Designing an antibody against holo-[acyl-carrier-protein] synthase

The binder covered a mostly helical surface of holo-[acyl-carrier-protein] synthase from Clostridia, where hydrophobic side chains lie among histidines and charged residues. The binder was an antibody Fv with a heavy chain (HC) and a light chain (LC). All structures and binding outcomes here came from computation, and none was measured.

Target sequence: MIIGVGVDTVEISRIEQSIQIEHFIHSVFTEGEIKNEHGNRAEYYATRFACKEAVFKALNRKLDFRTIETLNHEDGSPYVVNRYDVKNILISITTEAGLATAFCVIEN

Starting Fv: VH: EVQLQESGPSLVKPSQTLSLTCSVTGVSIIHLSQNWIRKFPGNKFEYMGYIDHRGYVSYNPSLKSRISFTRDTSKNQFYLKLNSVTTEDTATYYCAISTAAIWGAGTTVTVSS VL: DVVMTQSPVSLPVSLGDQASISCRSSQSLVDSNGDIDLHWFLQKPGQSPKLLIYKVSILNSGVPDRFSGSGSGTDFTFKISRVEAEDLGVYFCFQSTHEPGTFGGGTKLEIK

A model of the two together, with the target as the first chain:
């Protein structure tokens, strides 16, 4: 049963500005997400920021936004580390036209 | 280059409201925290509180009944209001972003009759 | 509020000396995620504070590696391996683990 959904879109150019502040990276993203960095740097962090927003909205709970962690399986597909009392957290991400979008579905 | 600049009055009378603006260039504030800090005569800092990237506001409890923070992300600015000031509010006021990672130049505000 | 106690208040040095500054908190700065939000700033006369070290030991961008930070729980140390003239000023620790964030009283690093 779907019990939550969330979506977020992030402007990549704004994240590109913010990641030049190294403190921002270490304050917002998990060590796992930083270690998982790949591809275009600004696009990568924009997708992970969008994932944090989408998951936060979908869970709709009092939780620390910064601890929400999205990594990749060996096949390259994204996943959210499930630290929450729910059966499934499903995530999809895309980038297009200077935007990063993340969509999250919570199943119980 | 990221720059922050405080603006507002340098002299405020007791019982009035102190209003300050922080203008930010070189980075969008929308995904960063916005912070206010003041330094009293005698070199003591007080962290006044913050607005997080989602717009949630947290105030230092010592100021909670008198203080408000707002922001305008379209102007890349954020604001401090401190009501009912006394001479004990005389300080240098700093704006900052990203949990005090980058500070403005500071503005000295004197509360005096 | 978490009380942050810095020592010494004043630290006279000769150029090239090592310098060590202590910061102690009235309660543990380790949060429920295991993170420690303890930071170090330098304020030179007539300037705004500059972030040197965040999260105990991470050097901010552009900060020389002669600066270091360490500690855990309630006891934290900031060190300069070889003091240079540009290092003179007042050093502050700051914790943001507990609300409200709180600063130490400062340590003035000055020439003997």
């Amino acid at each position: 049963m779907i019990i939550g959904v969330g979506v977020d879109t992030v402007e990549i150019s704004r994240i590109e500005q913010s990641i030049q502040i190294e403190h921002f990276i270490h304050s917002v993203f998990t060590e796992g997400e930083i270690k998982n960095e790949h591809g275009n740097r600004a696009e990568y962090y924009a997708t992970r920021f969008a994932c944090k927003e989408a998951v936060f909205k979908a869970l709709n709970r009092k939780l620390d936004f910064r601890t929400i962690e999205t990594l990749n399986h060996e096949d390259g597909s994204p996943y959210v580390v499930n630290r929450y009392d729910v059966k499934n957290i499903l995530i999809s991400i895309t980038t297009e036209a200077g935007l990063a979008t993340a969509f999250c579905v919570i199943e119980n | 280059e990221v720059q922050l600049q405080e603006s507002g009055p340098s002299l405020v009378k007791p019982s009035q409201t102190l209003s300050l603006t922080c203008s930010v260039t070189g980075v969008s504030i929308i995904h960063l925290s916005q912070n206010w800090i003041r330094k009293f005569p005698g070199n003591k800092f007080e962290y006044m509180g913050y607005i997080d990237h989602r717009g949630y506001v947290s105030y230092n409890p010592s100021l909670k009944s008198r203080i408000s923070f707002t922001r305008d992300t379209s102007k890349n600015q954020f604001y401090l209001k401190l009501n009912s000031v006394t001479t004990e509010d005389t300080a240098t006021y700093y704006c900052a972003i990203s949990t005090a990672a980058i500070w403005g130049a500071g503005t000295t505000v004197t509360v005096s009759s | 509020d978490v009380v942050m106690t810095q020592s010494p208040v004043s630290l006279p040095v000769s150029l090239g000396d090592q310098a060590s500054i202590s910061c102690r908190s009235s309660q543990s700065l380790v949060d429920s995620n295991g993170d420690i939000d303890l930071h170090w700033f330098l304020q030179k006369p007539g300037q705004s504070p500059k972030l040197l070290i965040y999260k105990v030991s991470i050097l901010n961008s552009g900060v020389p590696d002669r600066f270091s930070g360490s500690g855990s729980g309630t006891d934290f140390t900031f060190k300069i391996s070889r003091v240079e003239a540009e290092d003179l000023g007042v050093y502050f620790c700051f914790q943001s683990t507990h609300e409200p964030g709180t600063f130490g009283g400062g340590t003035k690093l000055e020439i003997k």

Numbering runs sequentially along each chain, and residues without an HC or LC label belong to the target. Each step mutated the reference, the best design so far, and was compared with it.

Step 1. LC Asp35Phe was predicted to be helpful. This CDR-L1 aspartate had made no steady contact, whereas phenylalanine packed against target Arg66 and Thr67. A ring can lie along an arginine side chain, and this added packing probably explained the gain. The mutant became the reference.

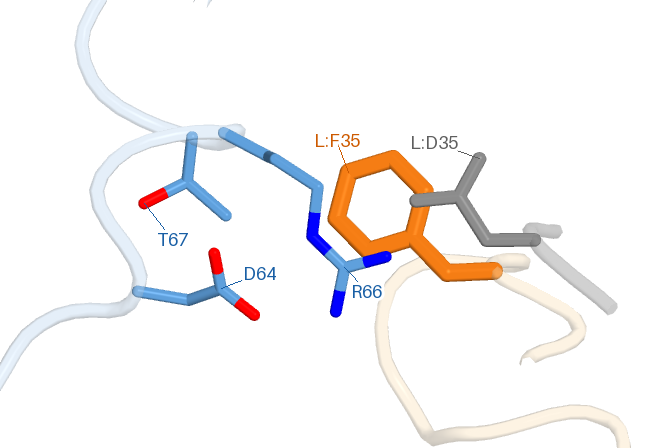
LC Asp35Phe beside target Asp64, Arg66 and Thr67, with the old side chain gray, the new one orange and target residues blue. Dashes in these pictures mark polar contacts in a single prediction; a bond that most other predictions lack is treated as absent in the text.

Step 2. HC Val27Pro was predicted to be harmless, bringing no clear gain. Proline, also small and nonpolar, rested against target Gln17 and Ile21 as valine had in CDR-H1. The reference stayed.

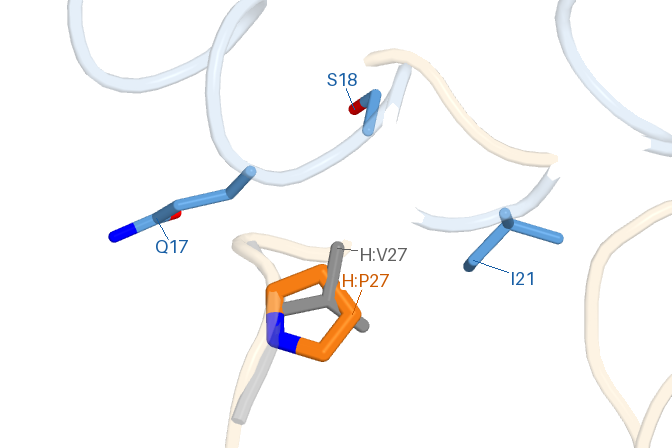
HC Val27Pro with target Gln17, Ser18 and Ile21.

Step 3. HC Tyr56Leu left predicted binding about the same and was not kept. The CDR-H2 tyrosine had only grazed target Lys62, so little was lost when leucine made no steady contact.

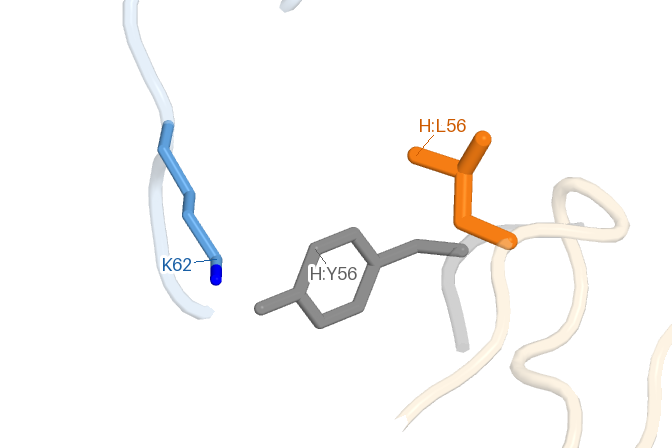
HC Tyr56Leu with target Lys62.

Step 4. HC Gly26Lys + HC Leu32Gly, both in CDR-H1, was predicted to be harmful. The lysine's backbone hydrogen-bonded to target Gln20, but glycine gave up most of leucine's packing against target Phe24. That lost hydrophobic contact was the likelier cause, though neither mutation was tested alone.

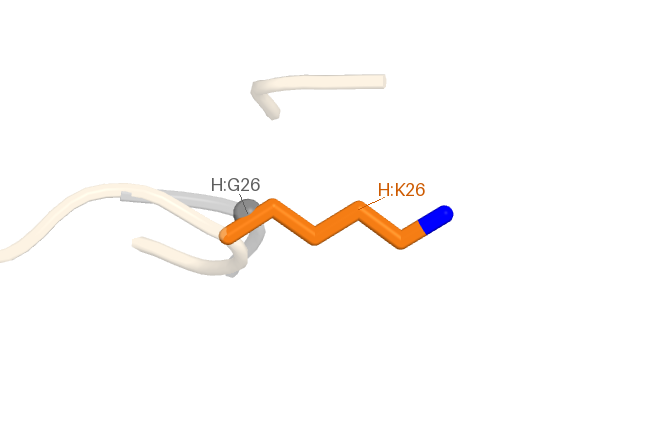
HC Gly26Lys, with no target residue near enough to draw.

Step 5. For LC Asp31Phe, the prediction was harmful. The CDR-L1 aspartate had sat near the like charge of target Asp64, which phenylalanine only brushed. Removing a repulsion might have helped, but the salt bridge from HC Arg54 to target Glu53 also disappeared, perhaps outweighing any relief.

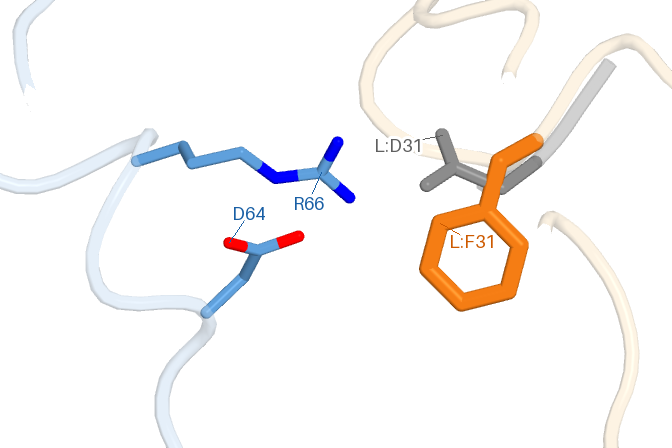
LC Asp31Phe with target Asp64 and Arg66.

Step 6. HC Ser28Asp + LC Phe35Glu came out as harmful in the prediction. In CDR-H1, aspartate kept serine's contacts and added a salt bridge to target Arg14. Glutamate, however, hardly reached target Arg66 and lost Thr67. The ring's packing seemed to be worth more than the new charge pairing.

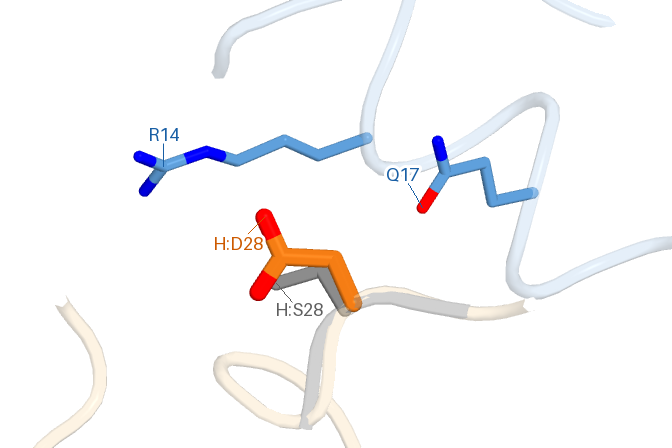
HC Ser28Asp with target Arg14 and Gln17.

Step 7. HC Gly26Ser was predicted to be harmless. Glycine had skimmed target Gln17 and Gln20, while serine made a backbone hydrogen bond to Gln20. That bond brought no evident advantage, and glycine stayed.

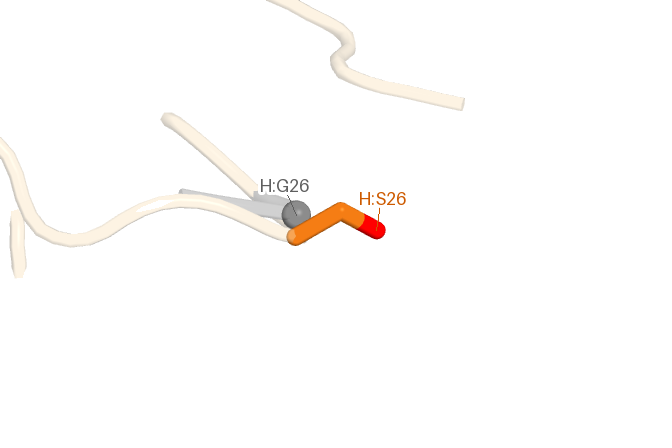
HC Gly26Ser, with no target residue within drawing range.

Step 8. LC Phe35Asn + LC Ile58Asp was predicted to be very harmful. Asparagine still lay against target Arg66 but lost Thr67, and aspartate in CDR-L2 gave up isoleucine's faint contact with target His26. Losing the ring probably hurt again, and the added negative charge may have contributed.

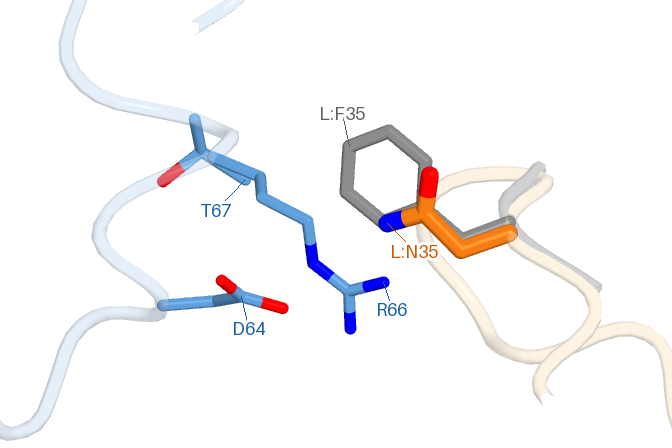
LC Phe35Asn with target Asp64, Arg66 and Thr67.

Step 9. HC Ala101Ser + LC Asn33Tyr was also predicted to be harmful. Serine in CDR-H3 still packed against target His23, and tyrosine in CDR-L1 against target Thr67, as their predecessors had. The contacts did not explain the decline.

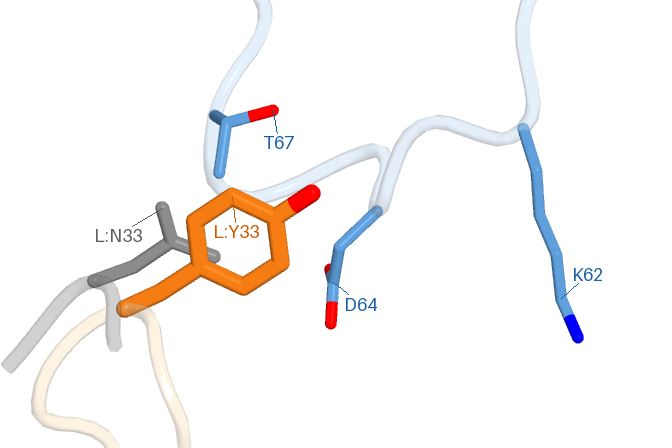
LC Asn33Tyr with target Lys62, Asp64 and Thr67.

Step 10. HC Ile30Val + LC Ile58Lys was predicted to be helpful, and both mutations entered the reference. Each isoleucine had made only glancing contact. Valine in CDR-H1 now packed against target Arg14, while lysine lay along target His26 and formed a salt bridge with target Glu31. An acidic neighbour could explain why lysine appeared to suit this position better than aspartate, although the credit could not be divided between the mutations.

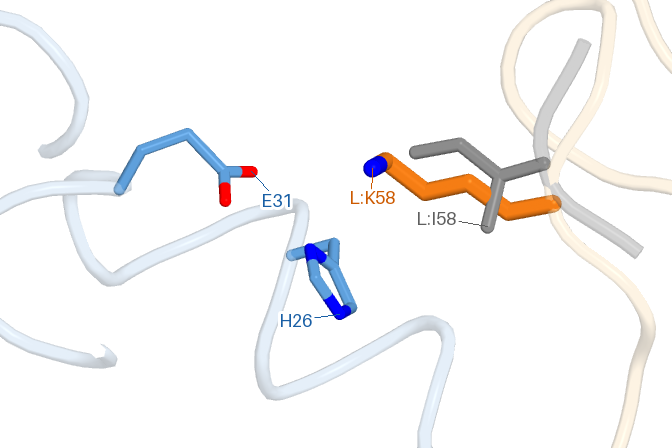
LC Ile58Lys with target His26 and Glu31.

Step 11. HC Thr99His + HC Ala101Val was harmful by the same prediction. Both CDR-H3 positions still touched target His23, but HC Leu32 and HC Ser98 lost their packing against target Ile21. The larger side chains may have nudged the loops out of place.

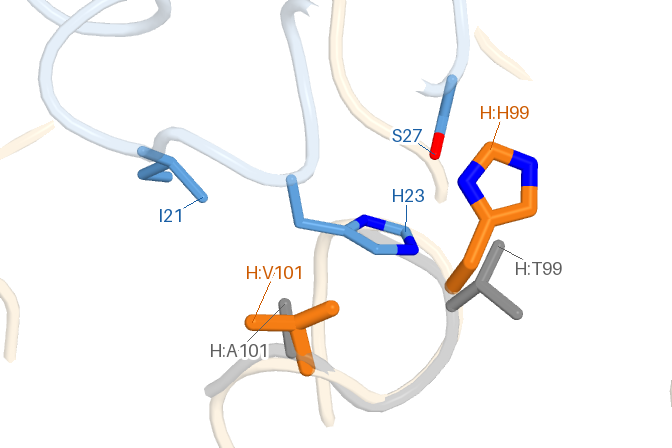
HC Thr99His + HC Ala101Val with target Ile21, His23 and Ser27.

Step 12. Enlarging another CDR-H3 residue, HC Ile102Phe, was predicted to be harmful. Phenylalanine met target Ile21 as isoleucine had. Hydrogen bonds to target His23 and His26 returned elsewhere, but CDR-H1 lost contacts with target Arg14, Gln20 and Ile21, suggesting that the ring's bulk shifted the fit.

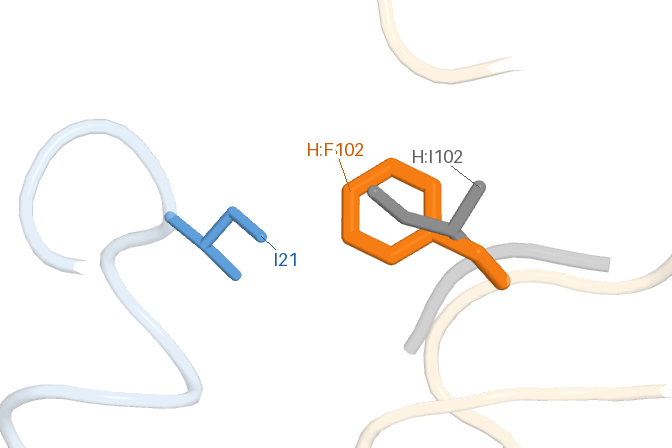
HC Ile102Phe with target Ile21.

Step 13. HC Ser98Asp was predicted to be helpful and was carried forward. Serine had packed against target Ile21 and made a backbone hydrogen bond to target His23. Aspartate left Ile21 but kept that bond, added hydrogen bonds to His23 and the backbone of target Phe24, and packed against both. Backbone NH groups at the start of a helix often welcome a carboxylate, which may explain the gain.

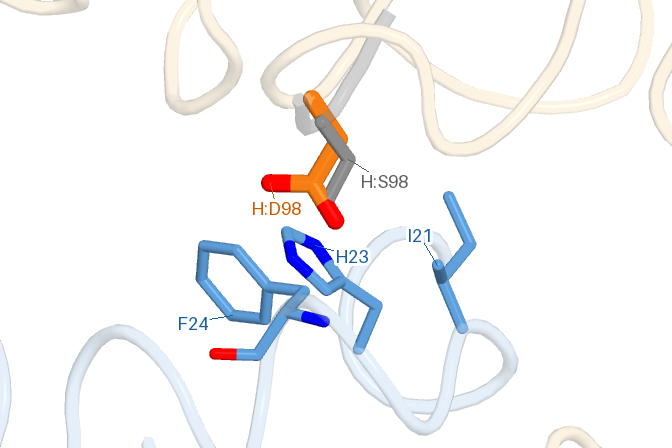
HC Ser98Asp with target Ile21, His23 and Phe24.

Step 14. For HC Ile102Thr + LC Asp31Pro, the predicted effect was very harmful. The smaller, polar threonine lost target Ile21, and proline left target Asp64 without finding another partner. CDR-L2 also lost contacts with target His26 and Ser27. Weaker hydrophobic packing, a distorted CDR-L1 or both could have been responsible.

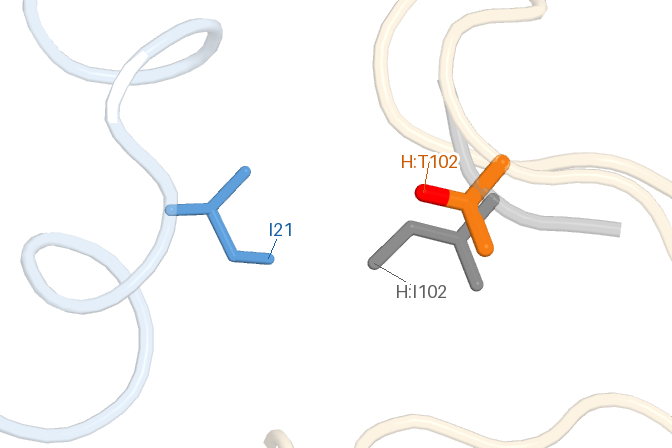
HC Ile102Thr with target Ile21.

Step 15. LC Asp37Val + LC Tyr54Ala was predicted to be harmful. Valine could not keep the CDR-L1 salt bridge to target Arg66. Alanine removed a framework ring that had rested against target His23 and His26, and the bridge from LC Lys58 to target Glu31 vanished too. New contacts with target Glu22 and His23 apparently did not compensate.

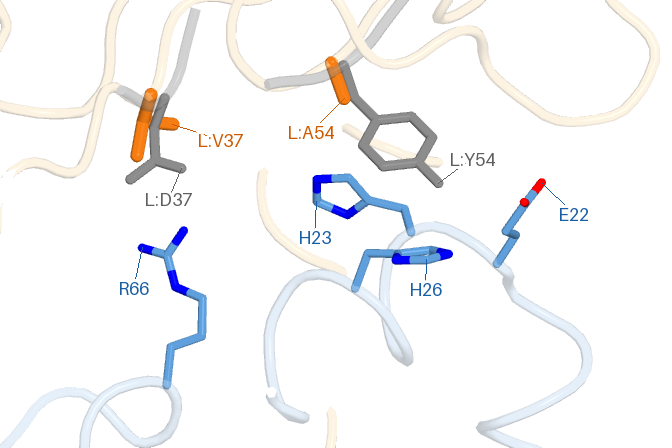
LC Asp37Val + LC Tyr54Ala with target Glu22, His23, His26 and Arg66.

Step 16. HC Ser28Thr was harmless in the prediction, and the reference was unchanged. Threonine preserved serine's packing against target Arg14 and its backbone hydrogen bond to target Gln17, so the extra methyl group seemed to matter little.

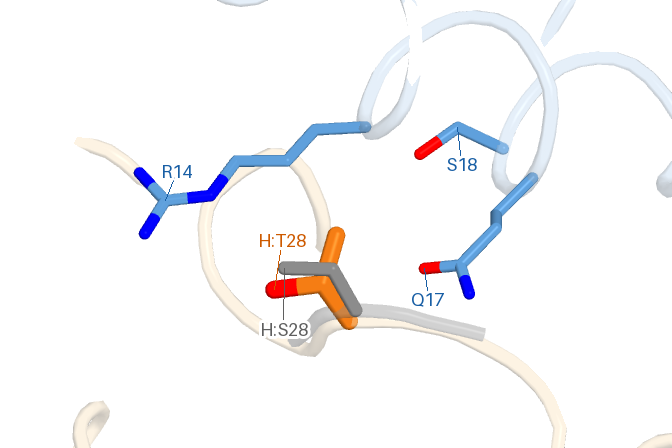
HC Ser28Thr with target Arg14, Gln17 and Ser18.

Step 17. HC Asp98Asn + LC Ser61Asn was predicted to be harmful. The HC asparagine kept a hydrogen bond to target His23 and packing against target Phe24, but lost the bonds involving backbone atoms. The CDR-L2 position only grazed target Glu22 before and after. Replacing the carboxylate with an amide was therefore the likelier cause.

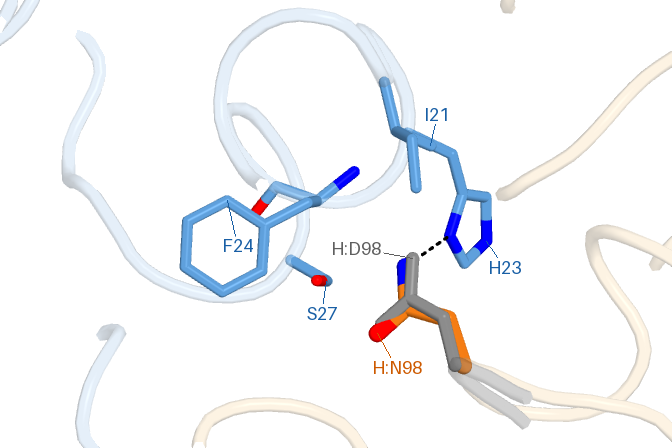
HC Asp98Asn with target Ile21, His23, Phe24 and Ser27.

The best design was the reference from step 13, carrying HC Ile30Val + HC Ser98Asp + LC Asp35Phe + LC Ile58Lys. It was predicted to bind far better than the starting Fv, with a confidently modelled interface.

Final Fv: VH: EVQLQESGPSLVKPSQTLSLTCSVTGVSIVHLSQNWIRKFPGNKFEYMGYIDHRGYVSYNPSLKSRISFTRDTSKNQFYLKLNSVTTEDTATYYCAIDTAAIWGAGTTVTVSS VL: DVVMTQSPVSLPVSLGDQASISCRSSQSLVDSNGFIDLHWFLQKPGQSPKLLIYKVSKLNSGVPDRFSGSGSGTDFTFKISRVEAEDLGVYFCFQSTHEPGTFGGGTKLEIK

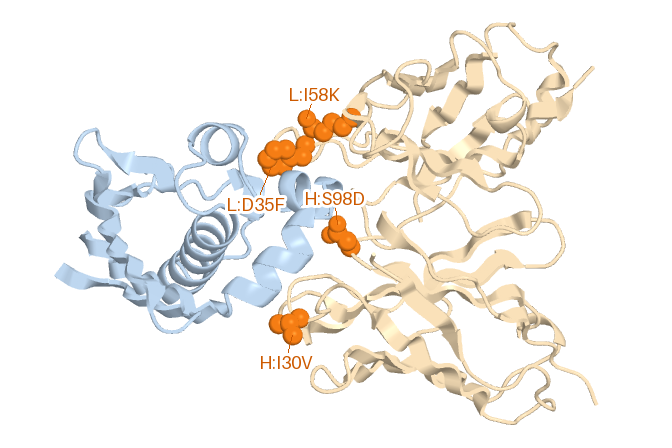
The final complex, with the target pale blue, the binder pale orange and side chains that differ from the start as orange spheres.

For this target, the predictions favored an aromatic ring at LC 35 against target Arg66 and Thr67, and a carboxylate at HC 98 against target His23 and Phe24. Each had support from a single mutation. Lysine at LC 58, facing target Glu31, and valine at HC 30, against target Arg14, were favored as a pair.

The predictions also favored keeping a medium-sized aliphatic residue at HC 102 for target Ile21. With less direct evidence, they supported hydrophobic HC Leu32 on target Phe24, aromatic LC Tyr54 against target His23 and His26, and the salt bridges from HC Arg54 to target Glu53 and from LC Asp37 to target Arg66. HC positions 26, 27, 28 and 56 each tolerated a modest substitution without gain.

The changes to avoid, often judged from paired mutations, were extra bulk in CDR-H3, polar residues at LC 35 or HC 102, loss of the charge at HC 98, and phenylalanine or proline at LC 31. The predictions favored new polar contacts when the surrounding packing was largely preserved.